Mutations in an antibody Fv against a Sphingopyxis DUF3088 domain-containing protein

Target, a DUF3088 domain-containing protein from Sphingopyxis: MCMQPMLYLLKPADEDPPVVCPESALVEGLLVYYPAILDAVGVKRIGFARPRPDLVAALGEAYQGAPVLHFPKGAETPADAEATPEGERFLAGPDAIASYFASLGLAGRLAS

Starting Fv, numbered sequentially along each chain: VH: EVQLVESGGGLVQPGGSLRLSCAASGFTVRSLTMSWVRQAPGKGLEWVATIEARSGDTYYLDSVKGRFTISRDSSKNTLYLQMNSLRAEDTAVYYCAPEQDAAFDYWGQGTLVTVSS VL: DIQMTQSPSSLSASVGDRVTITCKASQNIYTRLAWYQQKPGKAPKTLIYLASYLQTGVPSRFSGSGSGTDFTLTISSLQPEDFATYFCLQNDGKTATFGQGTKVEIK

Predicted starting complex, target first:
């Protein structure tokens, strides 16, 4: 069974005034501009505050940052993908994730 | 379980060198931005150096630039701080810590560096 | 570089008191601020991350507020184990600056 990578994004915090993760918001914008990404990855939108149990289950307690693209075991991963001690592979942050989508022809590259 | 163990501290004369080690478990040192933070006896906390997770880009406190080098060895899962041209004001307990959500959540016990003639 | 001005440098308080500690950044740091507690001979312990979020396992009597340049740590009812030194930290993933610390002593 060929599983898709999973994209983890932080939902806006429910505060007054609201708090938004700017890096997750950037990646959400890519999904709006380039909806074909959603054919290649799953998306989990998770709570802003720690603990972040879906990330802990996927990568371990040290890895609660988002946005993150987590690759299924055995998948081809980009050379710059990170690895946990347990061998989980992932990309962290909007720059790495956007570059990956661009390398697949799914999105434009980020302006610098 | 995340653990960090600093080592390599000791007594050294001004102008001497030491290399500090930070052995990590529960995460890979390449995959998180890592910093060294020091505290002189009876004083506050002072950030010393950072190495970024992916890029490996390094940043230093101005007073240690050119004298200290932060590095890592993925095969040993260890962060290093090479300290050269040590001065009395470098006397401190040195901690290593990974960064997440703008905070340092995990700290080792620290290792003491004493620079004294 | 970003300067962090923490105040007061020390305070005396009784068990049950409300304690407020402030940090002011020299420029906008958004919510990239953490609060730490440190007891003698121990490593610092995170209380608050991203200005206002309580770290797992930290008692709810601790709270953080603020954004931009002005930040506050509040202990709503001081307990005997809260006598310690407190630090704020700004950190952008590249460089970092601690406040000079606030020693909270028993009155």
């Amino acid at each position: 069974m060929c599983m898709q990578p999973m994209l983890y994004l932080l939902k806006p915090a429910d505060e007054d005034p609201p708090v938004v993760c700017p890096e997750s918001a950037l990646v959400e914008g890519l999904l709006v501009y380039y909806p074909a990404i959603l054919d290649a990855v799953g998306v989990k939108r998770i709570g802003f505050a720690r603990p972040r149990p879906d990330l802990v289950a996927a990568l371990g307690e040290a890895y609660q940052g988002a946005p993150v693209l987590h690759f299924p075991k055995g998948a081809e991963t980009p050379a710059d993908a990170e690895a946990t001690p347990e061998g989980e592979r992932f990309l962290a942050g909007p720059d790495a994730i956007a570059s990956y989508f661009a390398s697949l022809g799914l999105a434009g590259r980020l302006a610098s | 379980e995340v653990q960090l163990v600093e080592s390599g501290g000791g007594l050294v004369q001004p102008g001497g060198s030491l290399r500090l080690s930070c052995a990590a478990s529960g995460f890979t040192v390449r995959s998180l931005t890592m910093s060294w933070v020091r505290q002189a006896p009876g004083k506050g906390l002072e950030w010393v150096a950072t190495i970024e997770a992916r890029s490996g880009d390094t940043y230093y406190l101005d007073s240690v630039k050119g004298r200290f080098t932060i590095s890592r060895d993925s095969s040993k899962n260890t962060l290093y701080l090479q300290m050269n041209s040590l001065r009395a004001e470098d006397t401190a307990v040195y901690y290593c810590a990974p960064e997440q959500d703008a905070a340092f959540d995990y700290w080792g016990q620290g290792t003491l560096v004493t620079v004294s003639s | 570089d970003i300067q962090m001005t923490q105040s007061p440098s020390s305070l005396s308080a009784s068990v049950g008191d409300r304690v407020t500690i402030t940090c002011k950044a020299s420029q906008n740091i958004y919510t990239r601020l953490a609060w730490y507690q440190q007891k003698p001979g121990k490593a610092p312990k995170t209380l608050i991350y991203l200005a206002s979020y309580l770290q797992t396992g930290v008692p709810s009597r601790f709270s953080g507020s603020g954004s931009g340049t002005d930040f506050t740590l509040t202990i709503s009812s001081l307990q005997p184990e809260d006598f310690a030194t407190y630090f704020c930290l700004q950190n952008d993933g590249k460089t970092a600056t601690f406040g000079q610390g606030t020693k909270v002593e028993i009155k």

None of these binders has been made or assayed, and all structures and binding effects are computed predictions.

Round 1. Heavy Tyr106 to Asn is combined with light Tyr49 to Gly. The heavy tyrosine grazes target Glu61, while the light one, a framework residue, lies against target Arg50 and hydrogen-bonds to its backbone. If these mutations were made, binding would probably be severely compromised. No reliable complex is modelled, plausibly because glycine supplies neither ring nor hydroxyl, though either mutation may contribute. The starting design remains the incumbent.

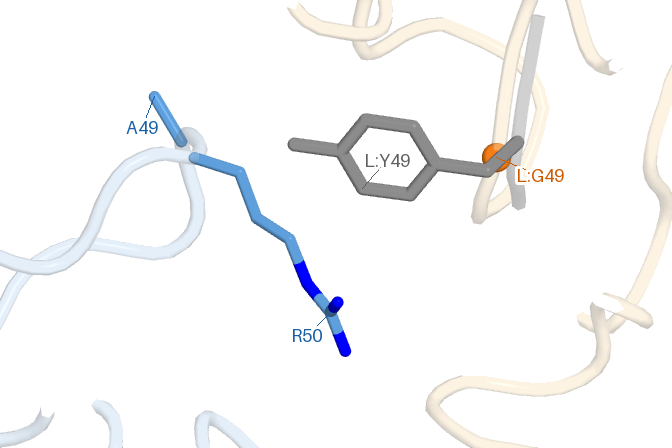
Light Tyr49 to Gly beside target Ala49 and Arg50, with the old side chain gray, the new residue orange and the target blue. Here and below, any dashes link polar atoms that lie close in one sampled model; the text counts only contacts that most of the models share.

Round 2. Heavy Leu32 to Asn, heavy Tyr106 to Leu and light Leu50 to Lys alter residues that touch target Tyr63, Glu61 (marginally) and Phe48, respectively. The predicted verdict is greatly reduced binding. The variant's placement is uncertain, but polar side chains probably cover the two target rings less well than leucines do.

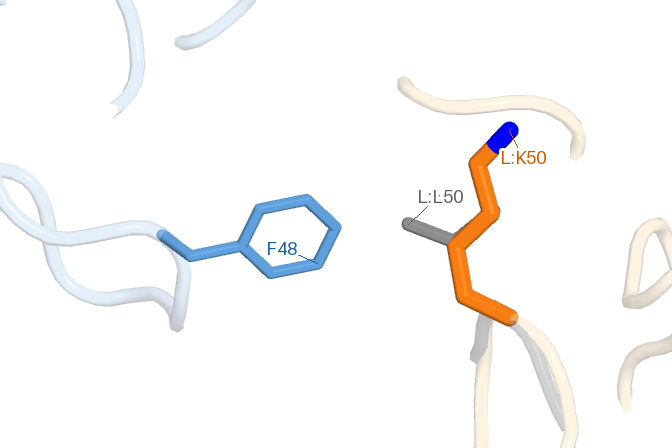
Light Leu50 to Lys near target Phe48, with the variant superimposed on the earlier design's pose.

Round 3. Heavy Leu32 to Ile changes a CDR-H1 contact with target Tyr63, and light Tyr49 to Val changes a partner of target Arg50. Predicted binding, given this pair, drops steeply. No dependable binding mode emerges. Valine cannot reproduce the tyrosine's reach or hydrogen bond, and the beta-branched isoleucine may also fit poorly.

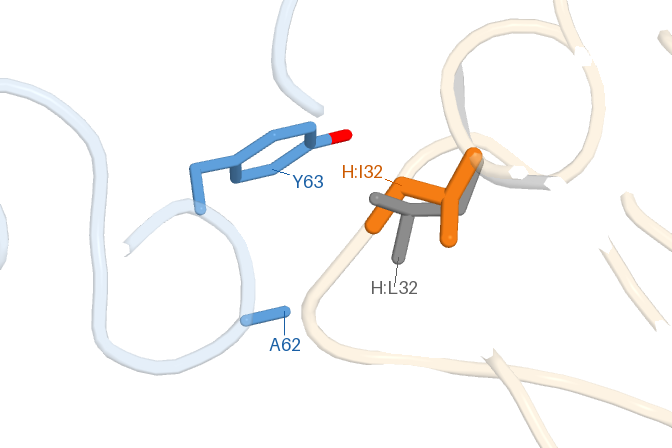
Heavy Leu32 to Ile beside target Ala62 and Tyr63.

Round 4. The mutations are heavy Phe27 to Ser, heavy Ser31 to Leu and light Tyr49 to Phe. Heavy Phe27 rests on target Ala62 and Tyr63, heavy Ser31 hydrogen-bonds to that tyrosine and touches target Glu82, and light Tyr49 holds target Arg50. Introduced into the incumbent, they produce a large computed loss in binding. The new contacts cannot be assigned, but removing a ring and two hydroxyls may weaken both chains' hold at once.

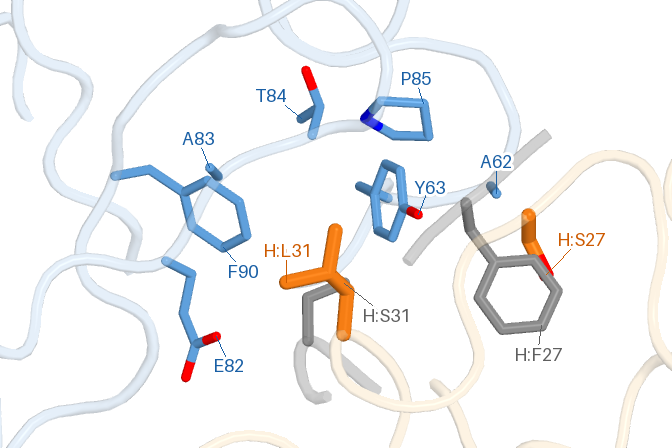
Heavy Ser31 to Leu and Phe27 to Ser near target Ala62, Tyr63 and Glu82 through Pro85.

Round 5. Heavy Tyr106 to Asn, at the fringe of target Glu61, accompanies light Tyr53 to Leu in CDR-L2. Light Tyr53 hydrogen-bonds to target Glu15 and lies against target Glu15, Phe48 and Ala49. Were both made, binding would probably be much weaker. The asparagine has no stable partner, and the leucine touches only target Glu15 and Phe48, suggesting that it covers this patch less well than a ring. Heavy Ser31 also switches its hydrogen bond from target Tyr63 to Glu82.

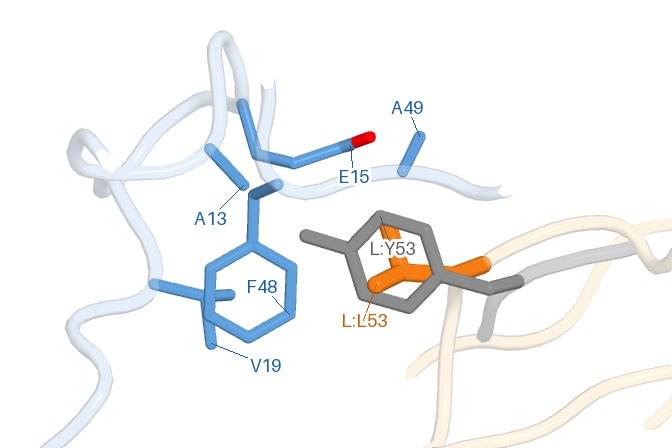
Light Tyr53 to Leu beside target Glu15, Phe48 and Ala49.

Round 6. Heavy Thr28 to Phe, heavy Ser31 to Ala and light Tyr53 to Phe each replace a hydroxyl-bearing residue. Both heavy residues hydrogen-bond to target Tyr63, the threonine also to the target Ala83 backbone, and the light tyrosine to target Glu15. The computed verdict is essentially unchanged binding, and the incumbent stays. Of those bonds, only the one from the heavy residue 28 backbone to target Tyr63 survives. However, heavy Phe28 lies along target Ala83 through Pro85, and light Phe53 additionally reaches target Ala13 and Val19. Broader nonpolar contact may offset the lost bonds.

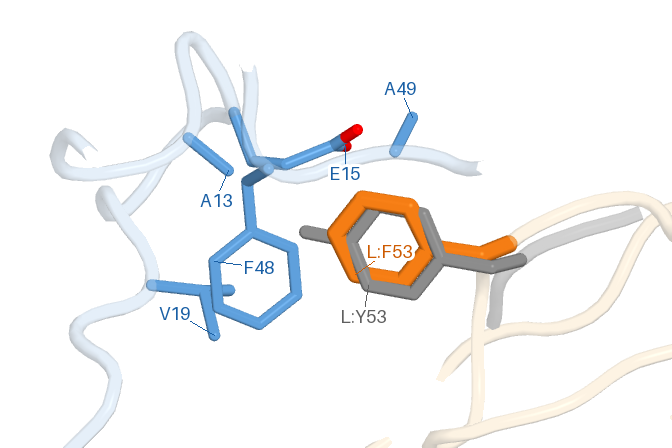
Light Tyr53 to Phe among target Ala13, Glu15, Val19, Phe48 and Ala49.

Round 7. Heavy Asp105 to Tyr, in CDR-H3, is paired with light Tyr53 to Phe. The aspartate forms a salt bridge with target Arg50, and the light tyrosine hydrogen-bonds to target Glu15. Given these mutations, modelled binding rises, and the variant becomes the incumbent. Heavy Tyr105 lies against target Arg50, and light Phe53 again adds target Ala13 and Val19. Heavy Tyr106 now presses against and hydrogen-bonds to target Glu61, while light Gln55 loses its bond to target Arg50. That arginine, already paired with heavy Asp101, may gain more from an aromatic face than from a second carboxylate, although the two mutations' effects are not separated.

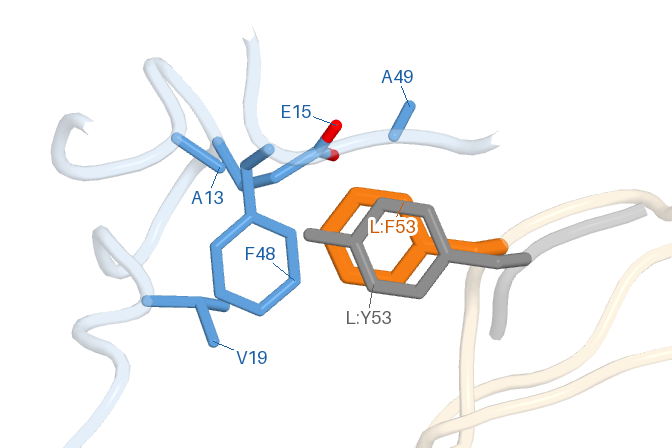
Light Tyr53 to Phe with target Ala13, Glu15, Val19, Phe48 and Ala49.

Round 8. The heavy chain receives Arg30 to Glu, Arg54 to Lys and Tyr105 to Phe. Heavy Arg30 forms a salt bridge with target Glu82, heavy Arg54 forms one with target Asp80 and touches target Ala96, and heavy Tyr105 meets target Arg50. Introduced into the incumbent, the set produces a predicted gain in binding, and all three are carried forward. Heavy Glu30 only brushes target Glu82, heavy Lys54 settles against that same residue, and heavy Phe105 keeps the arginine contact, suggesting that the hydroxyl is dispensable. With two salt bridges gone, the contacts do not explain the gain.

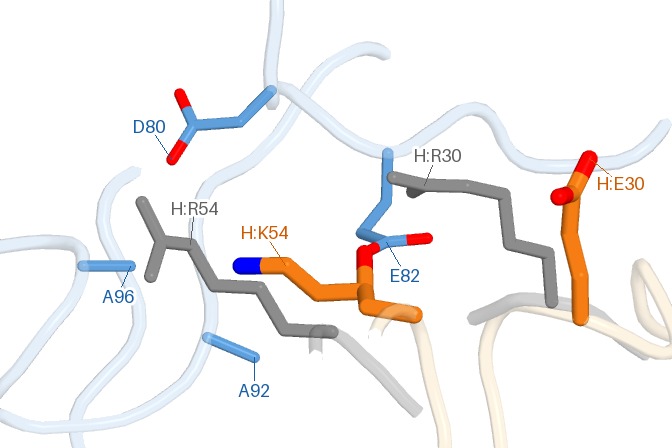
Heavy Arg54 to Lys and Arg30 to Glu near target Asp80, Glu82, Ala92 and Ala96.

Round 9. Heavy Glu30 to Gln alters a marginal neighbour of target Glu82, and light Phe53 to Val replaces the ring spanning target Ala13, Glu15, Val19, Phe48 and Ala49. If these were made, binding would probably be badly impaired. The glutamine makes no lasting contact, and the valine retains only target Phe48 and Ala49, so it is likely too short for the patch. New hydrogen bonds from heavy Lys54 and light Thr56 to the target backbone apparently do not compensate.

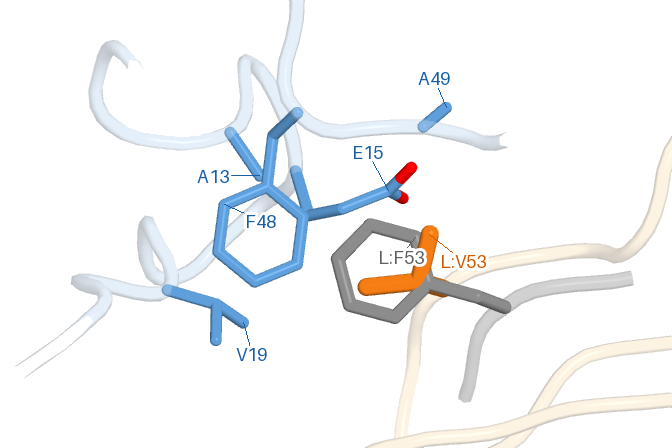
Light Phe53 to Val among target Ala13, Glu15, Val19, Phe48 and Ala49.

Round 10. The heavy chain takes Phe27 to Met, Gln100 to Val and Phe105 to Glu. Heavy Phe27 covers target Ala62 and Tyr63, and heavy Phe105 covers target Arg50. Heavy Gln100 hydrogen-bonds to that arginine and to the backbone of target Ala62 and Gln64. The modelled verdict is sharply reduced binding. Methionine and valine make only glancing contact, while the glutamate forms a salt bridge with target Arg50. The added charge pair seems a poor exchange for two rings and the glutamine's hydrogen bonds.

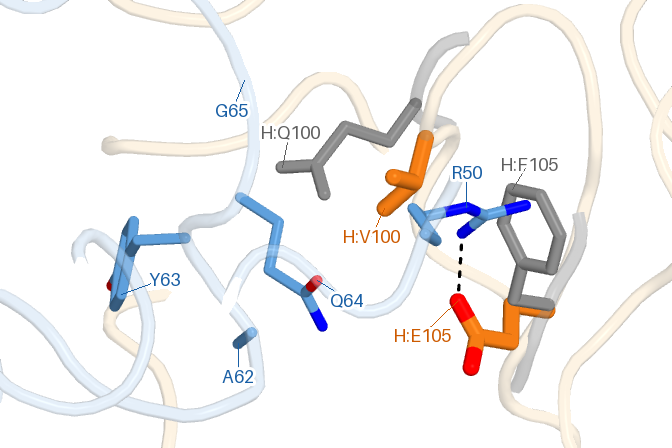
Heavy Gln100 to Val and Phe105 to Glu beside target Arg50 and Ala62 through Gly65.

Round 11. Heavy Ser31 to Trp joins light Tyr49 to Asp and light Thr56 to Tyr. The serine contacts target Tyr63 and Glu82, the tyrosine holds target Arg50, and the threonine skims target Arg50 and Pro51. Given all three, expected binding falls steeply. No convincing complex is obtained. Tryptophan may crowd a site where alanine appears tolerated, and aspartate, despite its complementary charge, probably cannot replace a ring against the arginine.

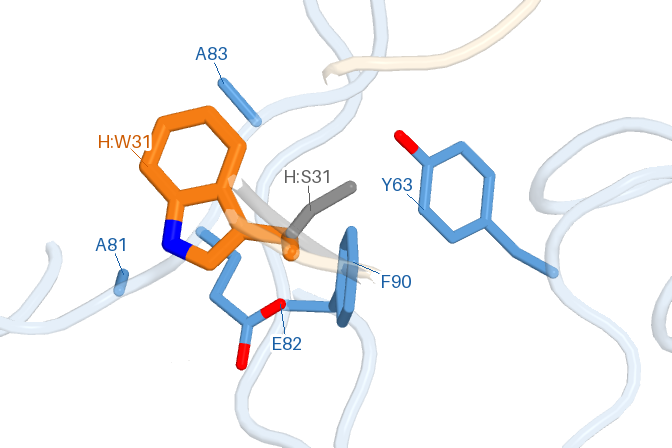
Heavy Ser31 to Trp near target Tyr63, Glu82 and Phe90.

Round 12. Heavy Phe105 to Ile and light Tyr49 to Phe alter both rings on target Arg50, and light Phe53 to Leu alters the one on the patch around target Phe48. In the incumbent, they produce a large predicted loss in binding. The first two still touch the arginine, but light Phe49 cannot hydrogen-bond to its backbone, and light Leu53 keeps only target Glu15 and Phe48. Heavy Leu32 also loses contact with target Tyr63, so the cost is probably spread over several sites.

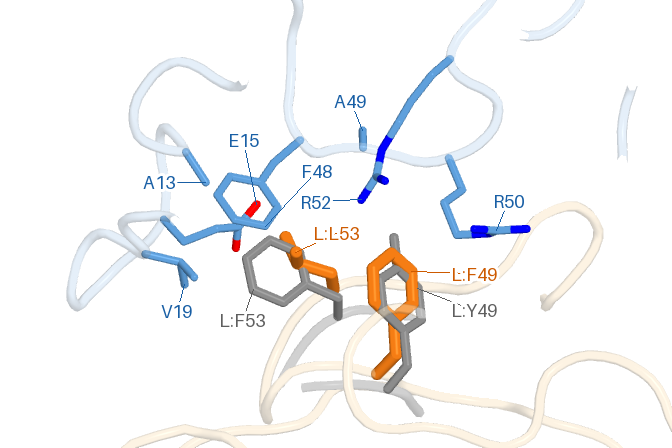
Light Phe53 to Leu and Tyr49 to Phe near target Glu15, Phe48, Ala49 and Arg50.

Round 13. Heavy Phe105 to Asp and light Phe53 to Tyr restore the starting residues against target Arg50 and the target Phe48 patch. If both were made, binding would probably be compromised. The salt bridge returns, but light Tyr53 misses target Ala13 and Val19, and heavy Tyr106 releases target Glu61. This mirrors round 7 and suggests that the less polar pair suits these surfaces better.

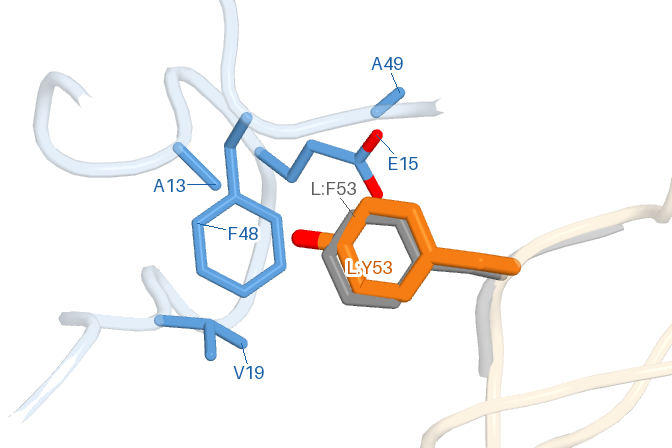
Light Phe53 to Tyr among target Ala13, Glu15, Val19, Phe48 and Ala49.

Round 14. Heavy Phe27 to Leu, light Tyr49 to Val and light Phe53 to Leu replace the rings on target Ala62 and Tyr63, on target Arg50 and on the target Phe48 patch, respectively. The predicted verdict is much reduced binding. Heavy Leu27 keeps both partners, but light Val49 has no persistent contact and light Leu53 again covers less. Heavy Gln100 loses its bonds to target Arg50 and Gln64, perhaps because light Tyr49 helps to position the arginine.

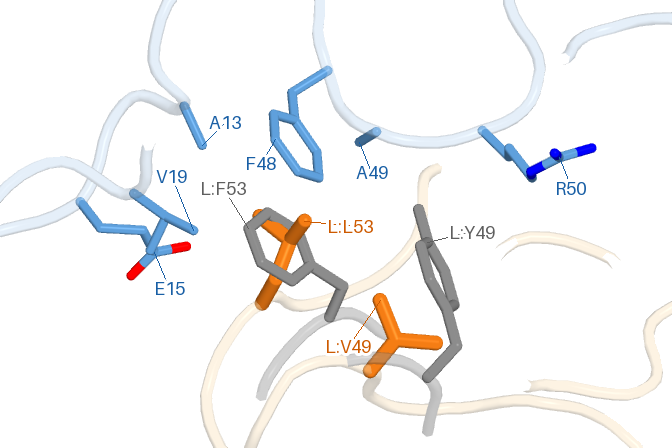
Light Phe53 to Leu and Tyr49 to Val near target Glu15, Phe48, Ala49 and Arg50.

Round 15. Heavy Phe27 to Ile and light Phe53 to Ile change the rings on target Ala62 and Tyr63 and on the target Phe48 patch. Given this pair, computed binding drops sharply. Heavy Ile27 scarcely reaches the target, light Ile53 misses target Ala13 and Val19, and heavy Gln100 and Tyr106 lose hydrogen bonds to target Gln64 and Glu61. A compact, branched side chain probably lacks the span of a flat ring at one or both sites.

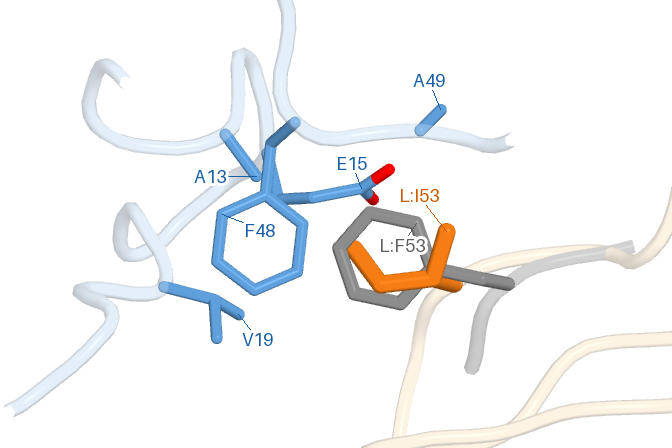
Light Phe53 to Ile among target Ala13, Glu15, Val19, Phe48 and Ala49.

Round 16. The mutations are heavy Gly26 to Arg, heavy Leu32 to Asn and light Tyr49 to Gln. The glycine lightly touches target Ala62, Tyr63 and Pro85, the leucine rests on target Tyr63, and the light tyrosine holds target Arg50. Introduced into the incumbent, they produce a large loss in modelled binding. The complex cannot be placed reliably. Lost packing at the leucine and tyrosine is a plausible cause, and the bulk of the new arginine may add to it.

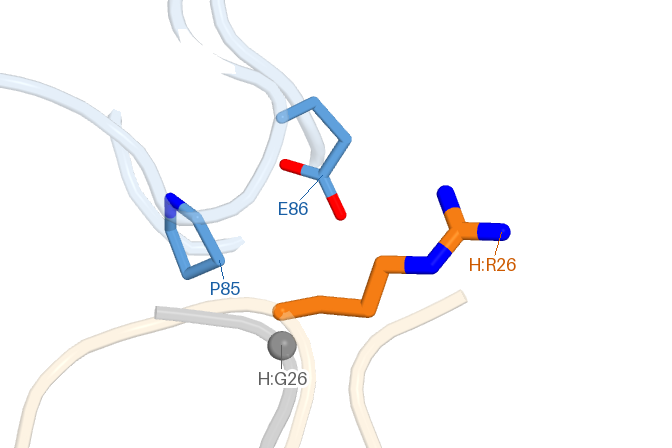
Heavy Gly26 to Arg beside target Pro85 and Glu86.

The best design overall is the incumbent from round 8, which has a confidently modelled interface and is predicted to bind better than the start. It carries heavy Arg30 to Glu, heavy Arg54 to Lys, heavy Asp105 to Phe and light Tyr53 to Phe.

Final Fv: VH: EVQLVESGGGLVQPGGSLRLSCAASGFTVESLTMSWVRQAPGKGLEWVATIEAKSGDTYYLDSVKGRFTISRDSSKNTLYLQMNSLRAEDTAVYYCAPEQDAAFFYWGQGTLVTVSS VL: DIQMTQSPSSLSASVGDRVTITCKASQNIYTRLAWYQQKPGKAPKTLIYLASFLQTGVPSRFSGSGSGTDFTLTISSLQPEDFATYFCLQNDGKTATFGQGTKVEIK

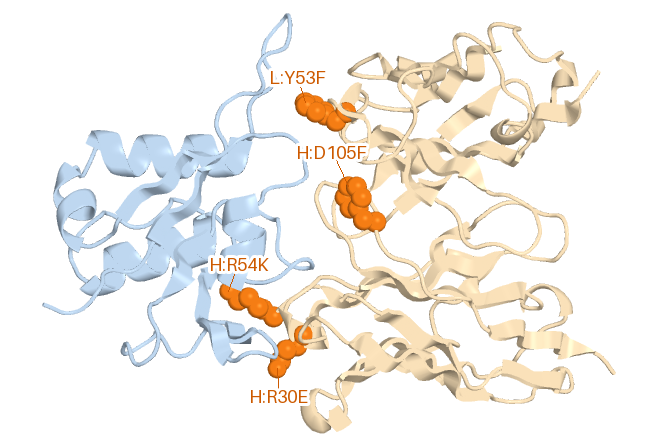
The final complex, with the target pale blue, the binder pale orange and side chains that differ from the start as orange spheres.

The predictions favor a binder that surrounds target Arg50 with both rings and polar groups. Heavy Asp101 supplies salt bridges to target Arg50 and Arg52, heavy position 105 supplies Phe or Tyr, and light Tyr49 supplies a ring and a hydrogen bond to the target backbone. Heavy Gln100 links this site to the backbone of target Ala62 and Gln64, while heavy Tyr106 engages target Glu61. Around target Tyr63, the favored residues are heavy Phe27, heavy Leu32 and a small side chain at heavy position 31, with a backbone hydrogen bond from heavy position 28. On the target Phe48 patch, they are light Leu50 and light Phe53, whose ring extends to target Ala13 and Val19.

The predictions disfavor replacing light Tyr49, placing aliphatic residues at light position 53, removing the ring at heavy position 27 or 106, and adding bulk at heavy position 31. Salt bridges need not be kept for their own sake, since the final design gives up those from heavy positions 30, 54 and 105. Every round combines mutations, so each single-position preference remains an inference.